# Fitting an antibody to a helical face of dihydroneopterin aldolase

A phenylalanine near the end of a helix is the landmark of this site on 7,8-dihydroneopterin aldolase from Pseudomonadota. The binder is an antibody Fv. All structures and binding effects here are computed predictions and may be mistaken.

Target: MKIKIKDFKLKTNLGIYGWEKNFEREIIINLELEIKDSQALQSDKIEDTVDYELIYNQIKQLIFSKKFNLIERMAQEIVDLIMLDSRINKCKIEIDKMNIFEEVRSCAVSLESKRN

Starting design: VH: DVQLQESGPSLVKPSQTLSLTCSVTGDLSFVYTLSWIRKFPGNRLEYMGYVTDYDETKYNPSLKSRISITRDTSKNQYYLDLNSVTTEDTATYYCANFLGEYWGQGTLVTVSA VL: DIVLTQSPATLSVTPGNSVSLSCRASQSVYQLIHWYQQKSHESPRLLIKFMVKRASGIPSRFSGSGSGTDFTLSINSVETEDFGMYFCQQNNINSSTFGGGTKLEIK

Backbone model:
């Protein structure tokens, strides 16, 4: 079963030029989780599925807690945190840095982690 | 690696302003959001508030009218001001990064006439 | 306001035995629970972050768990250096509170 968090928008002070307030950048996070167990499809119980609200709050707290120079590093730390839940077999993340160039909508990094 | 150290007066009179400094050395990327926490006699911890690398602040509502947290990027220093102190503000004051991975050694401030 | 209730207030244990320390939140904290150790005359030391993740350098005898509003710090085979105060913290961008602490002392 796949669970997705789509277009999670954040503003953060990311990159080398983060010393000024006006250099905050919008990022967009997309997550795709593969869950081995389908018990929630049969039980209709929140404890039998991955909690989207947990993931949302963990990501916000992590991004709030430290300056990242590279979105690759941010992506890796988010994936590592999410994969602490053993029910998740695979986590794919994409992070878009918005408005880097006038002609380019975003520059993105995609990263995937798989259990085993 | 990052080091935090609190400094300021150890004795403050009631009704005055308590002013403390947190000095940061080492890898400053670990202190993107800096927190102030205090420990009262009797081992009760209270989260006081934070300031971010872009000067956004959030304060404990119980202190909101009395507290100010600021920073000076050129000195790598963060400041706590607590106005109109009483003897109930006697505590050990700590600065720490937001996730609590790095703490200063703490400074005891006694509020006494 | 989110209230964290830690129990017991004091826990006496013989070294080598295992213990569990309880932290209850008055409302959902989205597993944003962190655990600290504080020994006399020392600063708090982060043990567990995000309910389950051991902080850097923390021995594997420390572990965290929980569900809903009930959270537990477990210490397997307590060592003499483990005695001191233990605090839970809920830490969110909008608010942060600490529990009242549990004193772990030698039996």

Antibody residues are marked heavy or light and numbered sequentially along each chain; unmarked residues belong to the target. The heavy chain initially surrounds that phenylalanine, Phe64, while the light chain follows the helix back past Gln61 and reaches Leu81 and Leu84 on another helix.

## 1. Heavy Tyr32Phe and heavy Tyr50Arg

Heavy Tyr32 hydrogen-bonds to the Asn13 backbone and lies against Phe64, Lys66 and Lys67; heavy Tyr50 touches Phe64. The pair is predicted to be tolerated, without gain, so the starting design stays. Both replacements keep their packing, suggesting that the lost hydrogen bond is dispensable.

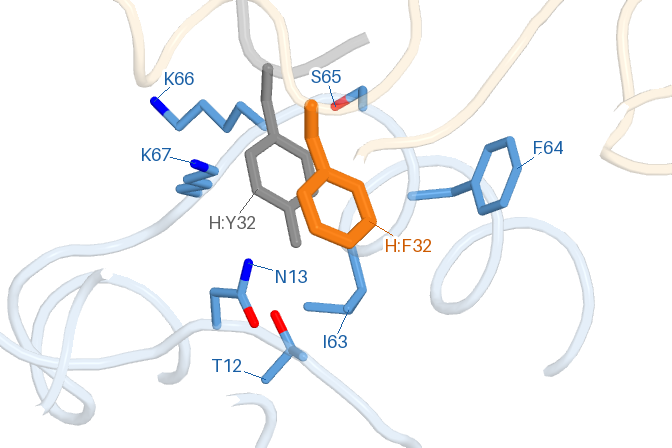
Heavy Tyr32Phe near Asn13, Phe64 and Lys67, with the old side chain gray, the new one orange and target residues blue. The close-ups each come from a single predicted structure, whose polar contacts are dashed; the text goes by what most predictions agree on, which may be fewer bonds.

## 2. Heavy Thr33Ser and light Phe50Asp

Heavy Thr33 touches Phe64 and hydrogen-bonds to its backbone, while light Phe50 rests on Gln61 and Leu81. Predicted binding is far weaker, with no reliable placement of the antibody. Putting a charge beside leucine may be costly, though serine could contribute too.

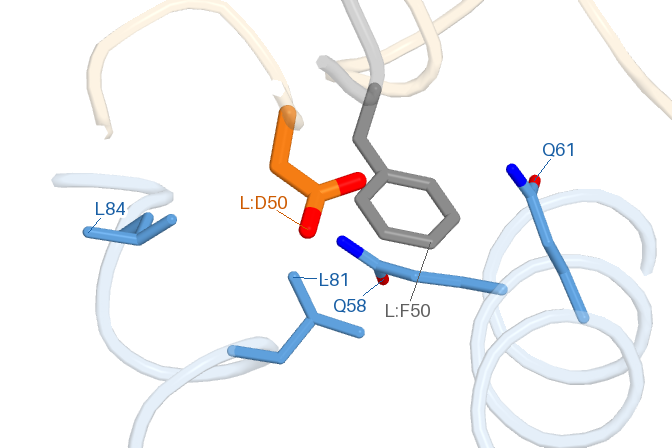
Light Phe50Asp beside Gln61, Leu81 and Leu84.

## 3. Heavy Tyr54Asp and heavy Lys58Glu

Heavy Tyr54 grazes Glu24 and Phe64, and heavy Lys58 has no lasting target contact. The candidate ranks about level and is set aside. Neither new acid engages the target. Heavy Asp53 gains a salt bridge to Lys67, perhaps offsetting lost hydrogen bonds to Asn13.

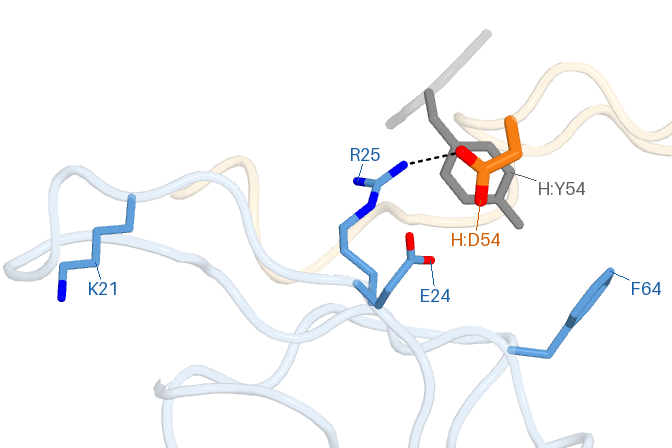
Heavy Tyr54Asp near Glu24 and Phe64.

## 4. Heavy Ser29Arg and light Phe50Thr

Heavy Ser29 makes a backbone-to-backbone hydrogen bond with Lys67; light Phe50 covers Gln61 and Leu81. This candidate ranks worse, and its binding arrangement is uncertain. Arginine may repel Lys67, or threonine may be too small to replace the ring.

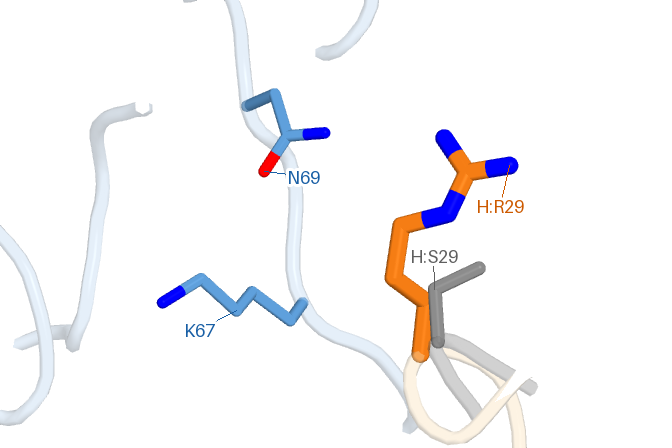
Heavy Ser29Arg beside Lys67 and Asn69.

## 5. Heavy Tyr32Gln and heavy Tyr54Lys

Heavy Tyr32 spans Asn13, Phe64, Lys66 and Lys67, whereas heavy Tyr54 only brushes the target. Predicted binding is essentially unchanged, and neither mutation is kept. The glutamine hydrogen-bonds to the Ile63 and Phe64 backbones, and the lysine meets Glu24. Polar contacts apparently can substitute for these rings.

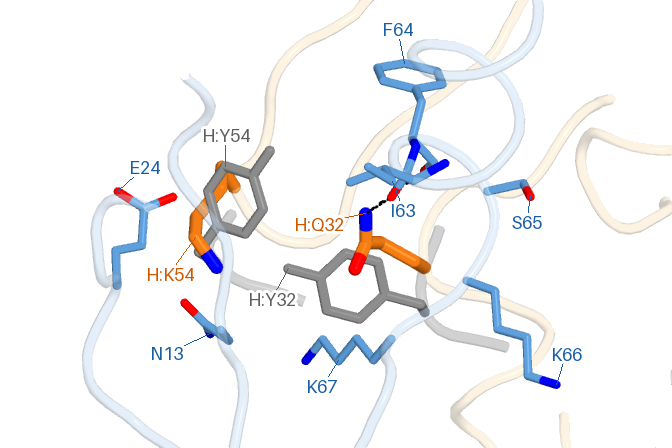
Heavy Tyr32Gln and heavy Tyr54Lys around Glu24, Ile63 and Phe64.

## 6. Heavy Phe98Val and light Phe50Met

Heavy Phe98 lies across Gln61, Phe64 and Ser65, and light Phe50 meets Gln61 and Leu81. The pair is predicted to be severely damaging. No dependable complex emerges. Both replacements are hydrophobic, so the problem may be shape or size at either position.

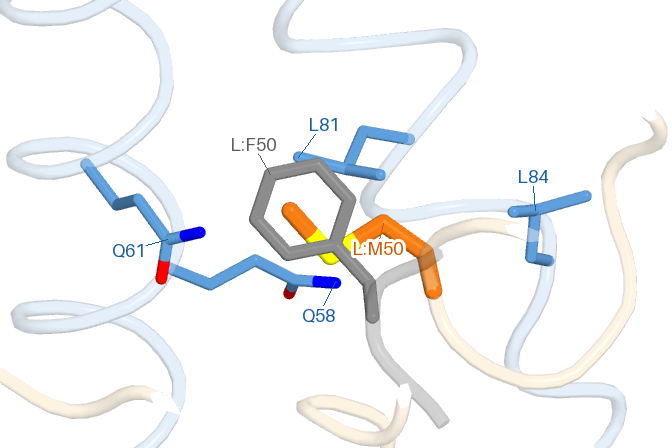
Light Phe50Met near Gln61 and Leu81.

## 7. Heavy Tyr50Trp and light Tyr30Val

Heavy Tyr50 contacts Phe64; light Tyr30 hydrogen-bonds to Glu53 and leans on Asn57. The ranking hardly moves, leaving the starting design in place. Tryptophan still reaches Phe64, and valine finds Leu54, a nonpolar contact that may compensate for the lost bond.

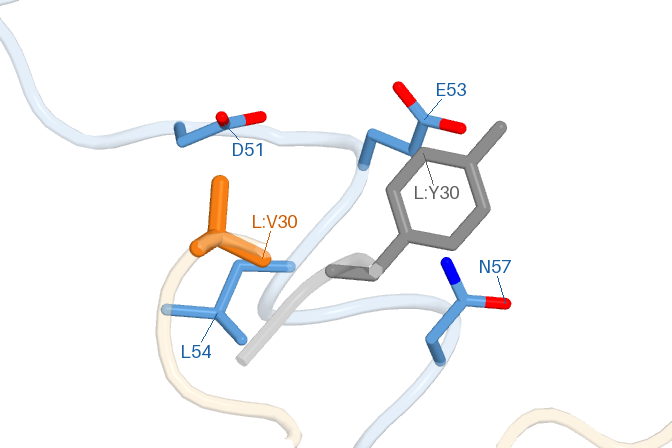
Light Tyr30Val among Glu53, Leu54 and Asn57.

## 8. Heavy Phe98Met and light Ile93Leu

Heavy Phe98 touches Gln61, Phe64 and Ser65, and light Ile93 touches Lys60 and Phe64. The candidate ranks better and becomes the best design so far. Methionine retains Phe64 and leucine retains Lys60, while light Tyr30 now reaches Ile55 and hydrogen-bonds to Asp85. Flexible methionine may let the antibody settle differently, but the two mutations' contributions cannot be separated.

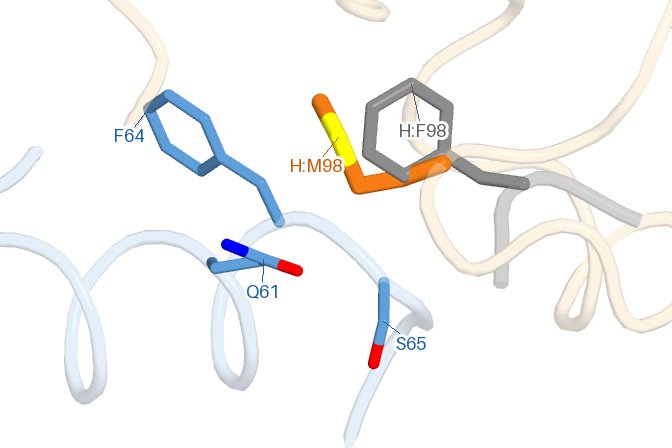
Heavy Phe98Met beside Gln61, Phe64 and Ser65.

## 9. Heavy Tyr32Ala and light Leu93Gly

Heavy Tyr32 now rests on Phe64, Lys66 and Lys67, and light Leu93 on Lys60. Trimming both is predicted to be tolerated, but brings no advance and is dropped. Alanine keeps only Lys66, and glycine skims Asn57. New backbone hydrogen bonds, from heavy Thr33 to Phe64 and light Asn92 to Asn57, may balance the missing packing.

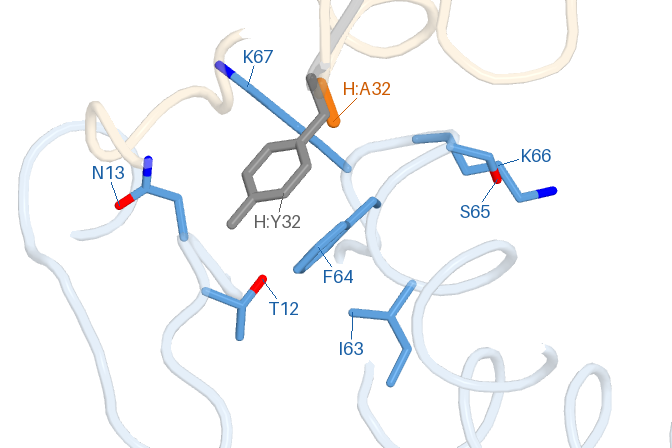
Heavy Tyr32Ala near Phe64, Lys66 and Lys67.

## 10. Heavy Thr33Ala and light Leu32Gln

Heavy Thr33 hydrogen-bonds to the Phe64 backbone, and light Leu32 sits against Gln58. Predicted binding is stronger, and both mutations are carried forward. Alanine bonds to Phe64 through its own backbone, while glutamine keeps Gln58. Heavy Tyr50 and light Leu93 both reach Phe64, possibly because the smaller residue allows a closer approach.

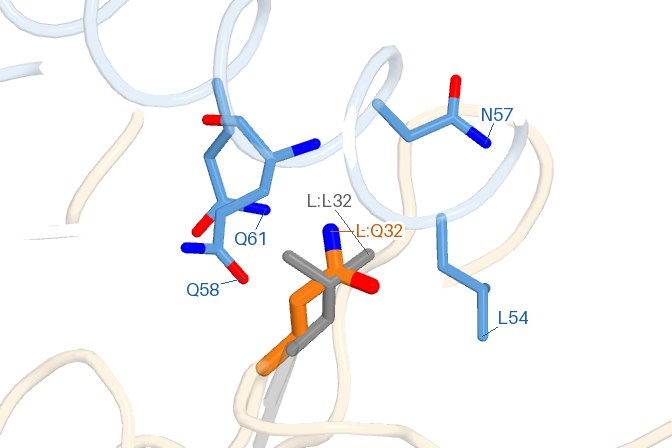
Light Leu32Gln beside Asn57 and Gln58.

## 11. Heavy Leu99Asp and light Tyr30Lys

Heavy Leu99 covers Gln61 and Ser65. Light Tyr30 contacts Leu54, Ile55 and Gln58 and hydrogen-bonds to Asp85. The candidate ranks far worse, without a convincing docked structure. Both mutations put charge where uncharged side chains were packed, which probably makes shedding water more costly.

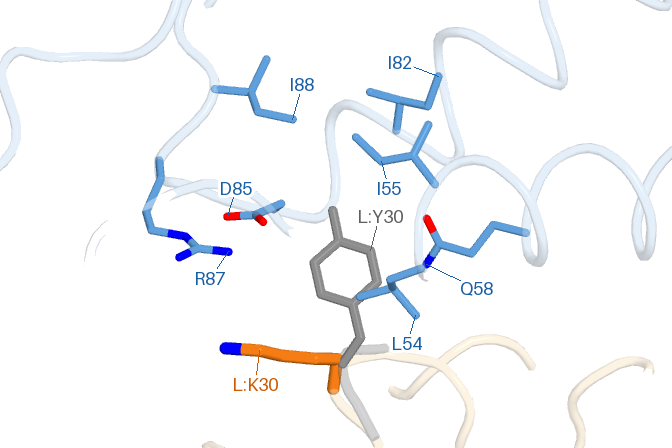
Light Tyr30Lys near Leu54, Ile55 and Asp85.

## 12. Heavy Leu99His and light Gln31His

Heavy Leu99 lies on Gln61 and Ser65; light Gln31 touches Leu84 and hydrogen-bonds to the Leu81 and Asp85 backbones. These mutations are predicted to be strongly damaging, and the antibody's position is unresolved. Histidine's rigid, polar ring may reproduce neither leucine's packing nor glutamine's reach.

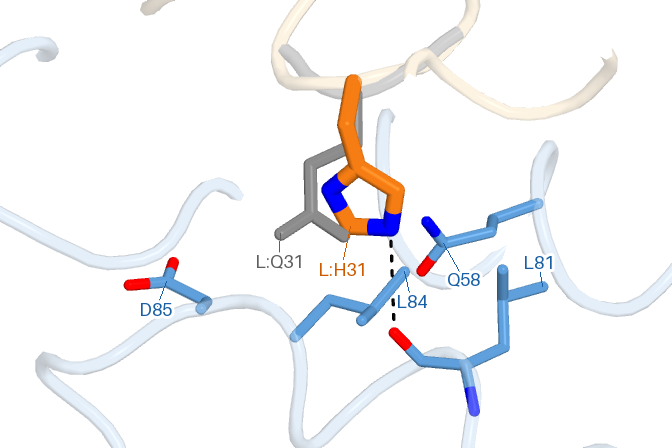
Light Gln31His near Leu81, Leu84 and Asp85.

## 13. Light Phe50Met and light Asn91Thr

Light Phe50 spans Gln58, Gln61 and Leu81, while light Asn91 rests against Gln61 and bonds to it through its backbone. Predicted binding is much weaker. Threonine still hydrogen-bonds to Gln61, but methionine keeps only Leu81, and heavy Ala33, Tyr50 and Thr52 all lose Phe64. The light-chain ring may help position the whole interface.

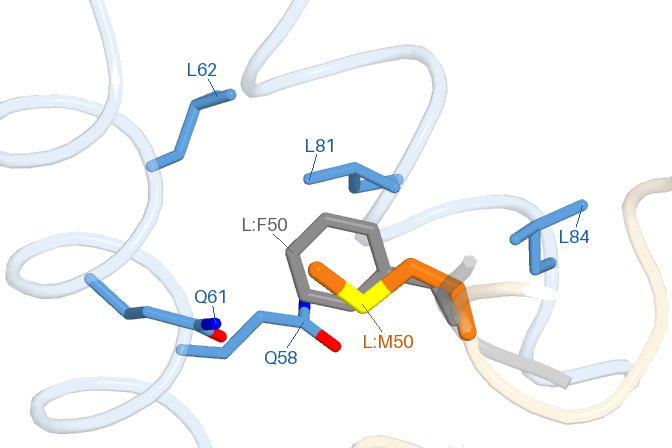
Light Phe50Met among Gln58, Gln61 and Leu81.

## 14. Heavy Tyr50His and light Leu93Phe

Heavy Tyr50 meets Phe64, and light Leu93 meets Lys60, Gln61 and Phe64. The result ranks far worse. The new phenylalanine keeps Lys60 and Phe64, but histidine loses steady contact, and heavy Ala33 and Thr52 let go of Phe64. The added ring may crowd the site, or histidine may lack the reach of tyrosine, tryptophan and arginine.

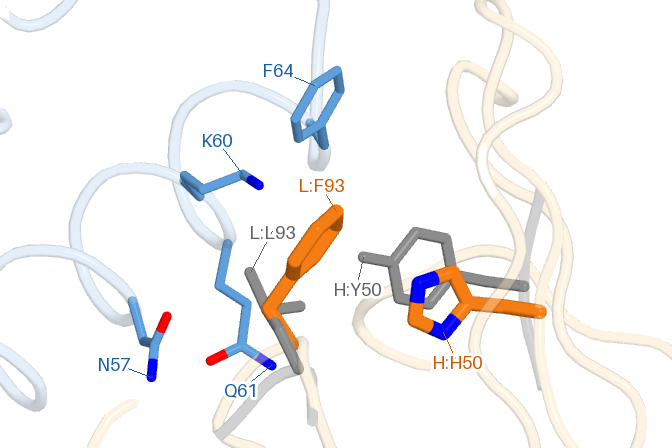
Light Leu93Phe and heavy Tyr50His around Lys60, Gln61 and Phe64.

## 15. Heavy Glu101Arg and light Asn91Arg

Heavy Glu101 just brushes Ser65, whereas light Asn91 packs and hydrogen-bonds at Gln61. The pair is predicted to be highly damaging, yielding no trustworthy pose. Arginine may be too bulky beside Gln61, and added positive charge may suit this lysine-bearing surface poorly.

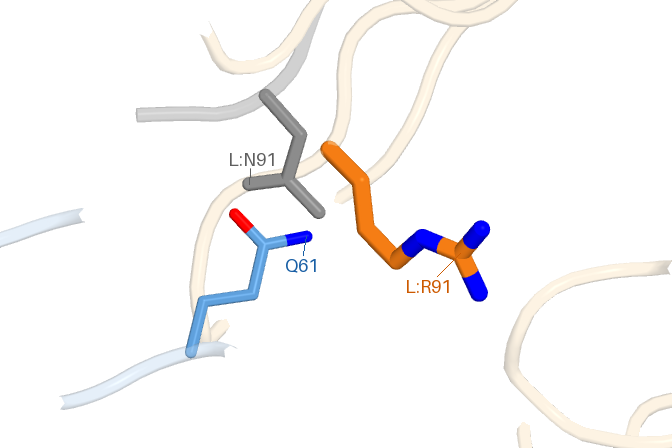
Light Asn91Arg beside Gln61.

## 16. Heavy Ser29Thr and light Gln32Leu

Heavy Ser29 pairs its backbone with that of Lys67, and light Gln32 touches Gln58. The combination is predicted to be advantageous and is kept. Both contacts persist, and light Phe50 gains Leu62, which may reflect tighter packing. Because leucine returns here, the gain in candidate 10 more plausibly came from heavy Ala33, though no candidate isolates it.

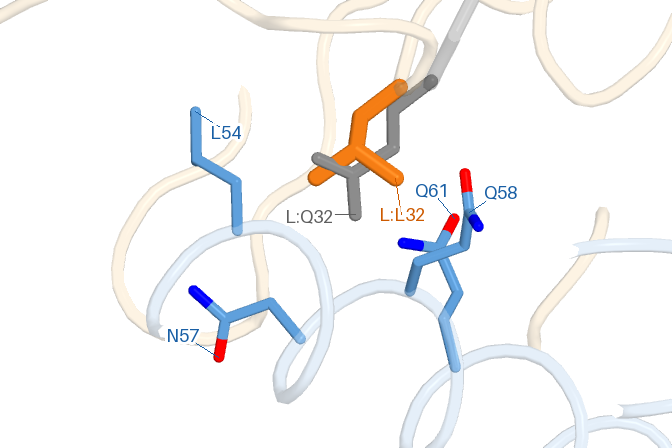
Light Gln32Leu near Asn57 and Gln58.

## What the target wants from a binder

Candidate 16 is the best overall, differing from the start by heavy Ser29Thr, Thr33Ala and Phe98Met and light Ile93Leu. Its predicted binding is far stronger, with moderate confidence in the modelled interface.

Final design: VH: DVQLQESGPSLVKPSQTLSLTCSVTGDLTFVYALSWIRKFPGNRLEYMGYVTDYDETKYNPSLKSRISITRDTSKNQYYLDLNSVTTEDTATYYCANMLGEYWGQGTLVTVSA VL: DIVLTQSPATLSVTPGNSVSLSCRASQSVYQLIHWYQQKSHESPRLLIKFMVKRASGIPSRFSGSGSGTDFTLSINSVETEDFGMYFCQQNNLNSSTFGGGTKLEIK

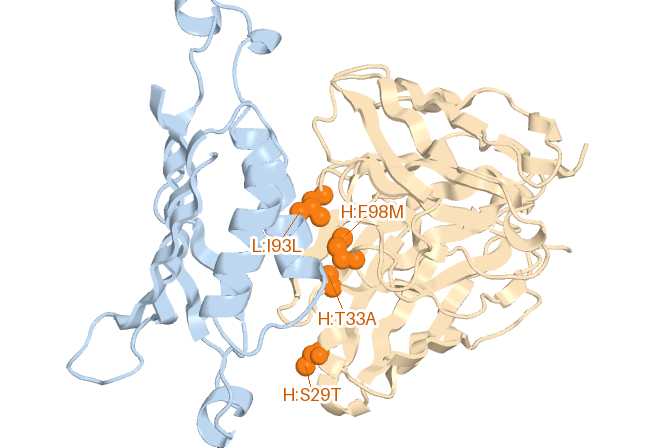
The final complex, with the target pale blue, the binder pale orange and side chains that differ from the start as orange spheres.

The predictions favor enclosing Phe64 with small heavy Ala33, flexible heavy Met98 and a large side chain at heavy position 50. Backbone hydrogen bonds from heavy Ala33 to Phe64 and heavy Thr29 to Lys67 secure this end, while heavy Asp53 and Glu56 offer acidic partners to Lys67 and Lys60.

Around Gln61, they favor hydrogen bonds from light His34 and Asn91, flanked by leucines at heavy 99 and light 93. Light Phe50 supplies an aromatic ring against Gln58, Gln61, Leu62 and Leu81, and every candidate replacing it ranks worse, although always with a second mutation. Light Tyr30 and Gln31 provide uncharged hydrogen-bonding groups near Asp85.

Heavy positions 32 and 54 appear forgiving. The predictions argue against losing the light Phe50 ring, placing charged or polar groups at heavy 99, and crowding the surroundings of Gln61 and Phe64 with bulkier residues at light 91 or 93.